Scientist: The target is an S-type pyocin domain-containing protein from Gammaproteobacteria: MTLSGSRQIPGWSQCIFTLIVLMVKRHTRRFGELEDNKLMIERLEKILTNKLTATDIDKRFYTHEIRELERYRMLGIPDDVNDKSVWNDAHTATLEDFKINEKTQPLYTSEAEDAYIKAELKNSLGSK

The starting binder is a nanobody, numbered sequentially along its chain: QVQLQESGGGLVQAGGSLRLSCTTSGLLVARLSGSWFRQAPGEEREFVGAISSRGGYTDYADSVKGRFTISRDNAKNTFYLQMNSLKTEDTAVYYCAATRGRSGFGEEDMDYWGQGTQVTVSS

Structure prediction before any mutation:
């Protein structure tokens, strides 16, 4: 029996969360290297290794990404394809499934959102 | 506090091209999803197309697919609607709208609206 202070024996929740992180990575990779996804995945990896406690934002993010992946699969879109014509419908339908208003219940930490914006501004000013 | 200002409307011959601009102030355009709507006299306002804040994903009404292109210039804080192969049916007042949301392109999703600019396509 694992004692409350021991983390040496992995449990079923650890195995399930590993699969969650892998599925989130699979889905987010289709969109390219977006800075907000990168930072959120770094958070999930820290949560997996008990270096960070999951917040409601983290839980909304991975729950949404997994359901959205399932929706892409139901539409017949291969996991590695970014079908840009589908994203808005899939994203908004997934928010509706969980009754999430993204304006008041964010899927991304403010740090992740700011990193995305900084990267977008940097690309616009410093590149072609 | 956020304001949208449209420009570039006018009279153009059928088959021609026109570029509408929507300059934003009060918030960086990079944080906004932008949508274009249009309304012909006596008609309901209809969705033309949109670009998401995240990822730059675009969507278009079937009637304009392949002819219209939406883009964003972060340095100029501006959304664009490039209209090619214009038809007389494209004659309308065009409205720029924006939301802080990362998705959702319908009228009900929009937080900010421009004043509209007239586009007239002559035969």
């Amino acid at each position: 029996m694992t004692l409350s202070g021991s983390r040496q024996i992995p449990g079923w929740s650890q195995c399930i969360f590993t699969l969650i992180v892998l599925m989130v990575k699979r889905h987010t990779r289709r969109f390219g290297e977006l800075e907000d996804n990168k930072l959120m995945i770094e958070r999930l990896e820290k949560i997996l290794t008990n270096k960070l406690t999951a917040t409601d934002i983290d839980k909304r993010f991975y729950t949404h990404e997994i359901r959205e992946l399932e929706r892409y699969r139901m539409l017949g879109i291969p996991d590695d394809v970014n079908d840009k014509s589908v994203w808005n419908d899939a994203h908004t339908a997934t928010l509706e499934d969980f009754k999430i208003n993204e304006k008041t219940q964010p899927l991304y930490t403010s740090e992740a959102e700011d990193a995305y914006i900084k990267a977008e501004l940097k690309n616009s000013l410093g590149s072609k | 506090q956020v304001q949208l200002q449209e420009s570039g409307g006018g009279l153009v011959q059928a088959g021609g091209s026109l570029r509408l601009s929507c300059t934003t102030s009060g918030l960086l355009v990079a944080r906004l999803s932008g949508s274009w709507f249009r309304q012909a006299p006596g008609e309901e306002r209809e969705f033309v197309g949109a670009i998401s804040s995240r990822g730059g994903y675009t969507d278009y009404a079937d009637s304009v697919k392949g002819r219209f292109t939406i883009s964003r210039d972060n340095a100029k804080n501006t959304f664009y609607l490039q209209m090619n192969s214009l038809k007389t049916e494209d004659t309308a007042v065009y409205y720029c709208a924006a939301t802080r949301g990362r998705s959702g392109f319908g009228e009900e999703d929009m937080d900010y609206w421009g004043q509209g600019t007239q586009v007239t396509v002559s035969s």

Where does it sit?

Colleague: Every structure and outcome here comes from computational prediction, not measurement. The site is mostly helical. CDR1 meets target D114 and I117, CDR2 reaches target F31, D36, W87 and Y116, and CDR3 covers target N88, H91, E102 and K103. Each round modifies the best design so far, the parent.

Scientist: What do R31Y and D111G do in the first round?

Colleague: The modelled interface deteriorates sharply. In the parent, CDR1's R31 pairs with target D114, and CDR3's D111 with target K103. Neither replacement is charged, which may explain why no reliable pose emerges.

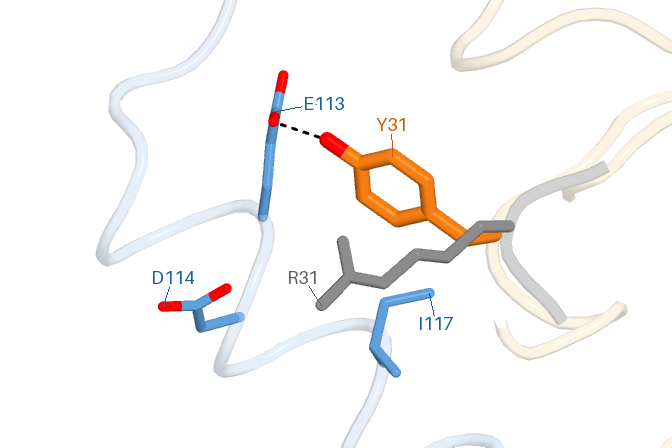
R31Y near target E113, D114 and I117, with the old side chain gray, the new orange and target residues blue. These views use one predicted model apiece and draw its polar contacts as dashes; the description keeps to bonds found in a majority of the models.

Scientist: And S103E with F105L, in CDR3?

Colleague: They are predicted to be damaging. Binder S103 rests against target W87 and H91, and F105 against target N88. Glutamate may suit that aromatic surface poorly, but the variant cannot be placed with confidence.

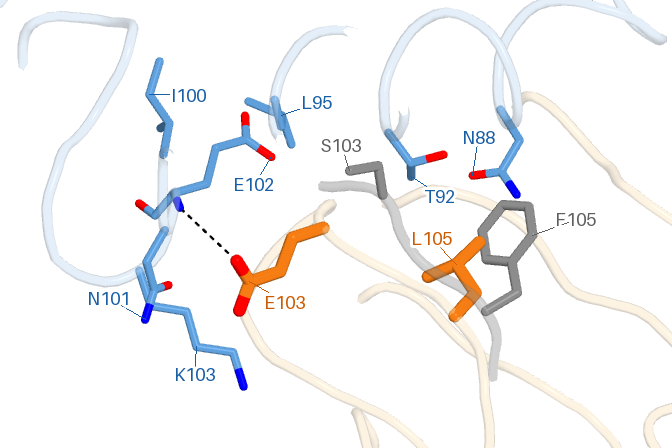
S103E and F105L near target N88, T92 and E102.

Scientist: What about R102K, also in CDR3?

Colleague: The modelled interface improves, making this the parent. Arginine forms a salt bridge with target D36 and touches target E102 and Y108. Lysine stays against E102 but pairs with target E113. Its smaller charged tip may fit this acidic patch better.

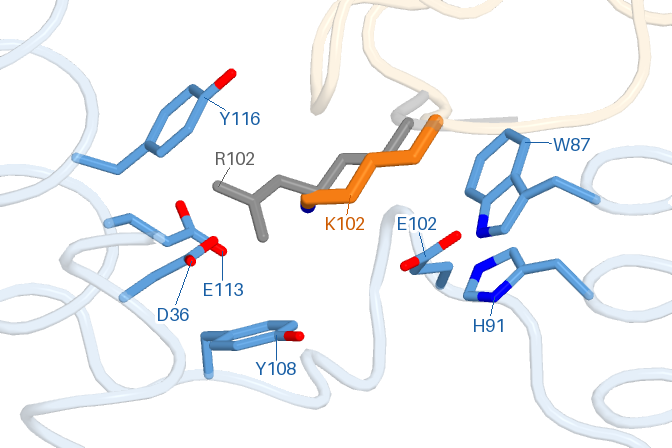
R102K among target D36, E102, Y108 and E113.

Scientist: Suppose K102R comes with S103G?

Colleague: The modelled interface deteriorates. Arginine makes salt bridges with target D36, E102 and E113, while glycine gives up serine's packing and its hydrogen bond to target T92. Undoing the lysine could account for the decline, so glycine's own effect is unclear.

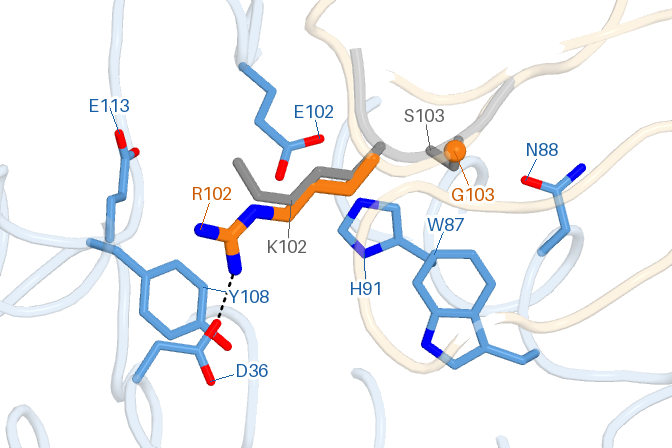
K102R and S103G near target D36, W87, H91 and E102.

Scientist: How does S53W fare in CDR2?

Colleague: It is predicted to be very damaging. Serine only grazes target Y116, whereas tryptophan lies against Y116 and I117. However, CDR3 loses its salt bridge to target E113 and contacts with target W87 and N88, suggesting that the bulk shifts the binder.

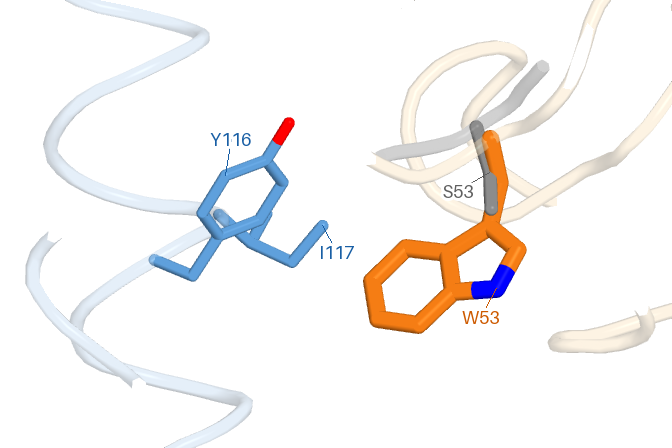
S53W beside target Y116 and I117.

Scientist: What follows from R54I with S103D?

Colleague: A large deterioration of the modelled interface, with no dependable pose. Isoleucine cannot reproduce binder R54's salt bridge to target D36 or its hydrogen bonds to target N37 and Y108. Aspartate adds charge where serine meets target W87 and H91. Either could be responsible.

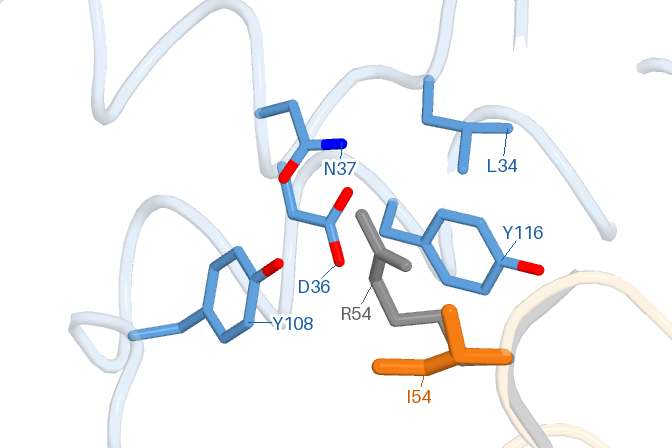
R54I laid onto the parent's pose, near target D36, N37 and Y108.

Scientist: And S103E with D111S?

Colleague: This pair is predicted to be severely damaging. No trustworthy pose results, but losing the charge that pairs with target K103 and adding an acid near target E102 are both plausible causes.

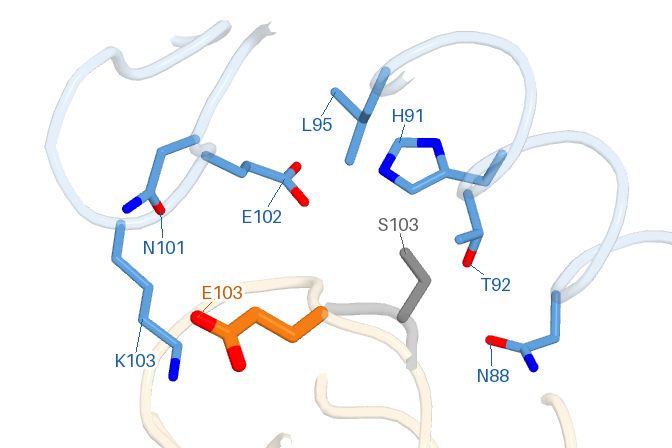
S103E laid onto the parent's pose, near target H91, T92 and E102.

Scientist: The next round combines Y57H and F105S.

Colleague: The modelled interface deteriorates greatly. CDR2's Y57 spans target F31, K84 and W87, while the smaller histidine keeps only W87. Serine at binder position 105 makes no lasting contact, and binder S103 loses its packing too. Reduced ring surface may be the cost.

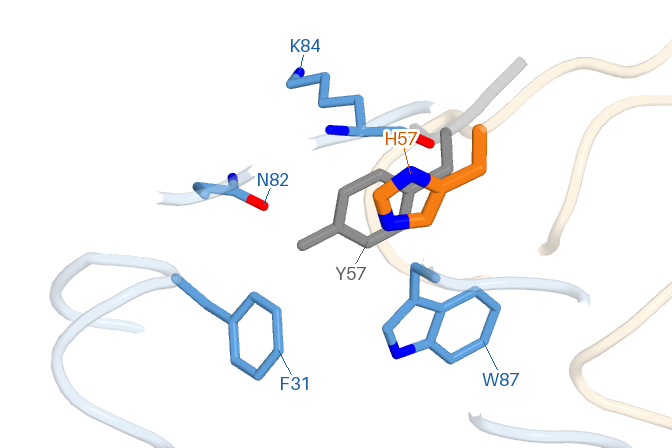
Y57H beside target F31, K84 and W87.

Scientist: What if F105S accompanies R31I?

Colleague: That is predicted to be highly damaging, and the pose is uncertain. Isoleucine cannot form a salt bridge with target D114, and serine lacks the ring that covers target N88, so two loops may loosen together.

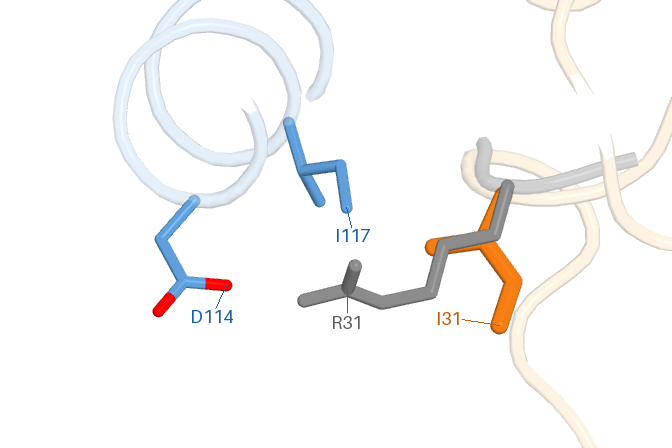
R31I beside target D114 and I117.

Scientist: How about R31M with G104Q?

Colleague: The modelled interface deteriorates markedly. Methionine still touches target I117, but the bridge to target D114 disappears, as does binder A30's contact with I117. In CDR3, glutamine retains the backbone hydrogen bond to target N88 and adds packing against target T92, apparently without compensating.

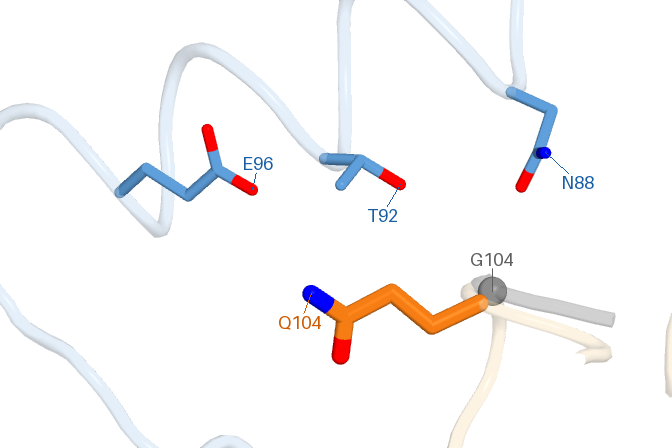
G104Q near target N88, T92 and E96.

Scientist: And L28Q with D109M?

Colleague: These substitutions are predicted to be damaging. Either residue at CDR1 position 28 only brushes target I117 and L121, and CDR3 position 109 keeps its backbone bond to target K103. CDR3 even gains hydrogen bonds to target E102, so the contacts don't explain this result.

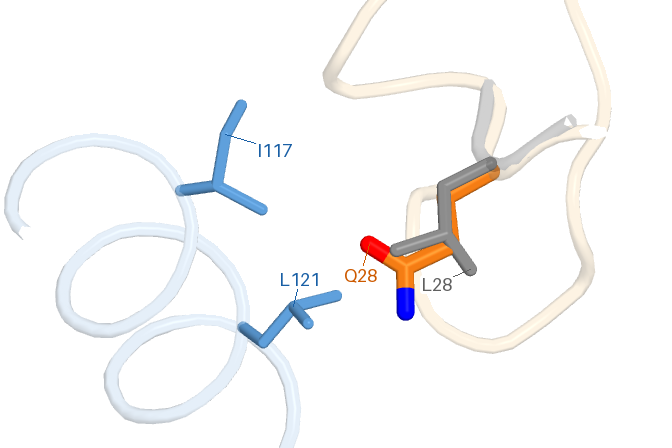
L28Q near target I117 and L121.

Scientist: What do Y57F and F105L give?

Colleague: A steep deterioration in the modelled interface. Phenylalanine preserves tyrosine's packing against target F31, K84 and W87, but leucine fails to hold target N88. That points toward binder position 105, though the missing tyrosine hydroxyl could also matter.

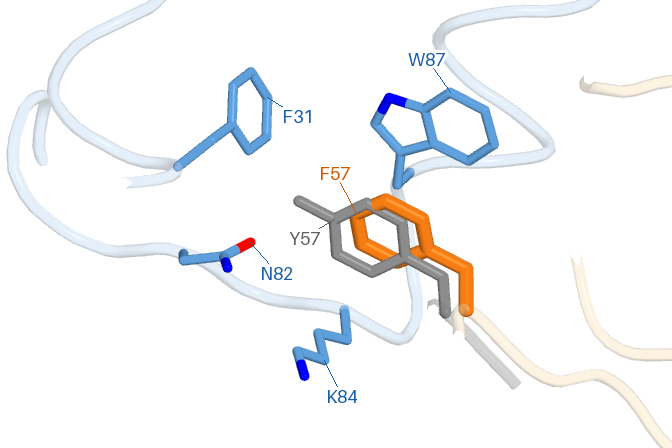
Y57F beside target F31, K84 and W87.

Scientist: What about G55P with G106K?

Colleague: The modelled interface improves, and both enter the parent. In CDR2, proline trades glycine's backbone hydrogen bond to target Y116 for packing against L34 and Y116. Binder S53 now bonds to Y116, while binder R54 and K102 reach target W87. Proline may steady the loop. CDR3 position 106 has no stable contact before or after, but an indirect contribution remains possible.

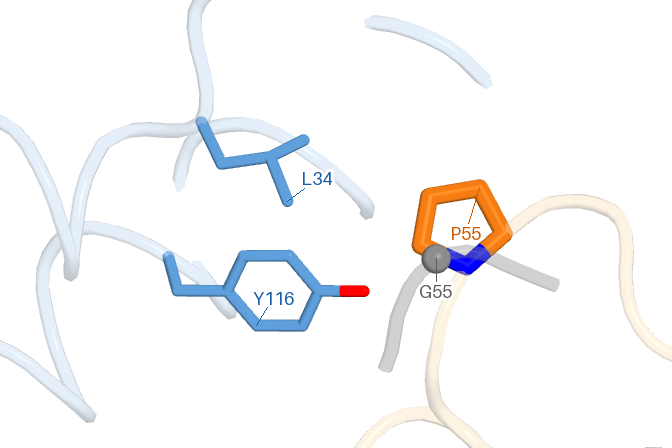
G55P beside target L34 and Y116.

Scientist: Then T99W with K102Y, both in CDR3?

Colleague: Together they are predicted to be damaging. Tryptophan replaces a hydrogen bond to target K103 with packing. Tyrosine adds contacts with target Y108 and E113, but removes a positive charge from acidic surroundings. Binder S53 and P55 also lose target Y116, so the larger rings may displace CDR2.

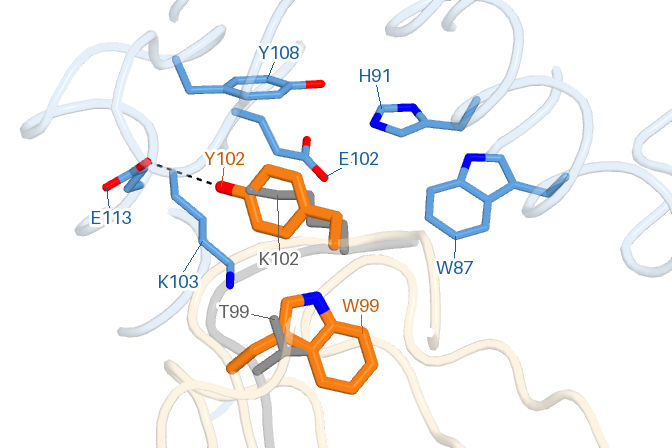
T99W and K102Y near target W87, K103, Y108 and E113.

Scientist: What does S103D do alone?

Colleague: The modelled interface deteriorates sharply. Aspartate still lies against target W87 and H91, but its charge sits close to target E102, and binder K102 loses its hold on that glutamate. Repulsion is the likely reason, consistent with the earlier rounds placing acids here.

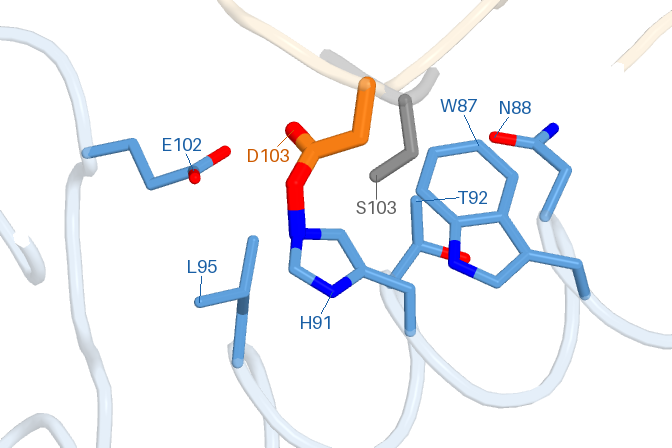
S103D among target W87, H91 and E102.

Scientist: And R54F with S103G?

Colleague: The pair is predicted to be advantageous and carries forward. Phenylalanine settles against target F31 and W87, an aromatic patch suited to a ring, while binder K102 takes over R54's salt bridge to target D36. Glycine exchanges serine's contacts for a backbone hydrogen bond to target E102. Neither substitution can be credited alone.

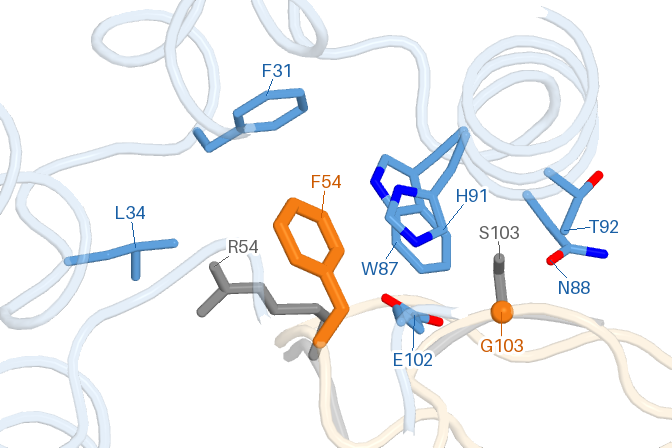
R54F and S103G near target F31, W87, H91 and E102.

Scientist: How does G56I fare in CDR2?

Colleague: It is predicted to be very damaging. Glycine scarcely reaches target K84, and the isoleucine variant has no reliable pose. The loop may need glycine's flexibility or lack room for a branched side chain.

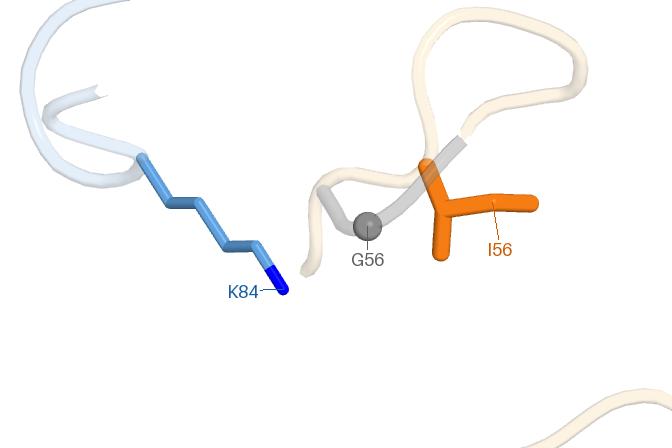
G56I near target K84.

Scientist: Which design is best overall?

Colleague: The one carrying R54F, G55P, R102K, S103G and G106K. Its modelled interface is confident and greatly improved over the start: QVQLQESGGGLVQAGGSLRLSCTTSGLLVARLSGSWFRQAPGEEREFVGAISSFPGYTDYADSVKGRFTISRDNAKNTFYLQMNSLKTEDTAVYYCAATRGKGGFKEEDMDYWGQGTQVTVSS

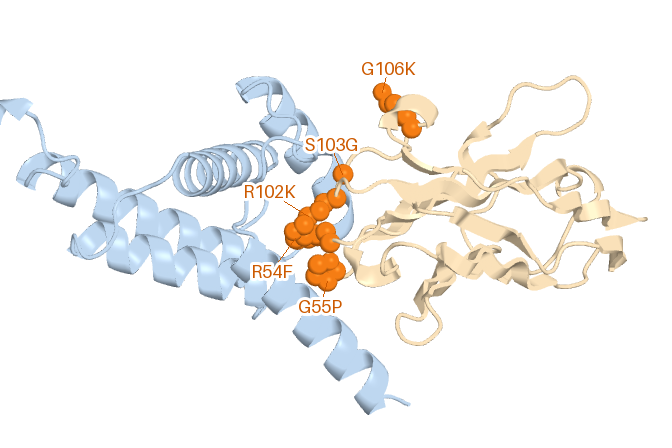
The final complex, with the target pale blue, the binder pale orange and substituted side chains as orange spheres.

Scientist: So what does this target want from a binder?

Colleague: The predictions favor a nonpolar CDR2 face: an aromatic ring at 54 against target F31 and W87, proline at 55 against target L34 and Y116, and tyrosine at 57 against target W87 and N88.

Around that, they favor complementary charges: binder R31 for target D114, K102 for target D36, and D111 for target K103. In CDR3, glycines at 103 and 104 offer backbone hydrogen bonds to target E102 and N88, F105 covers N88, and T99 bonds to target K103. Apart from K102, support for these residues comes from contacts and paired substitutions, so their individual importance is less certain.

The predictions argue against bulk at binder positions 53 and 56, an acid at binder 103, and shrinking F105 or neutralizing R31 or D111. Extra local contacts are not enough if a neighboring loop loses its own.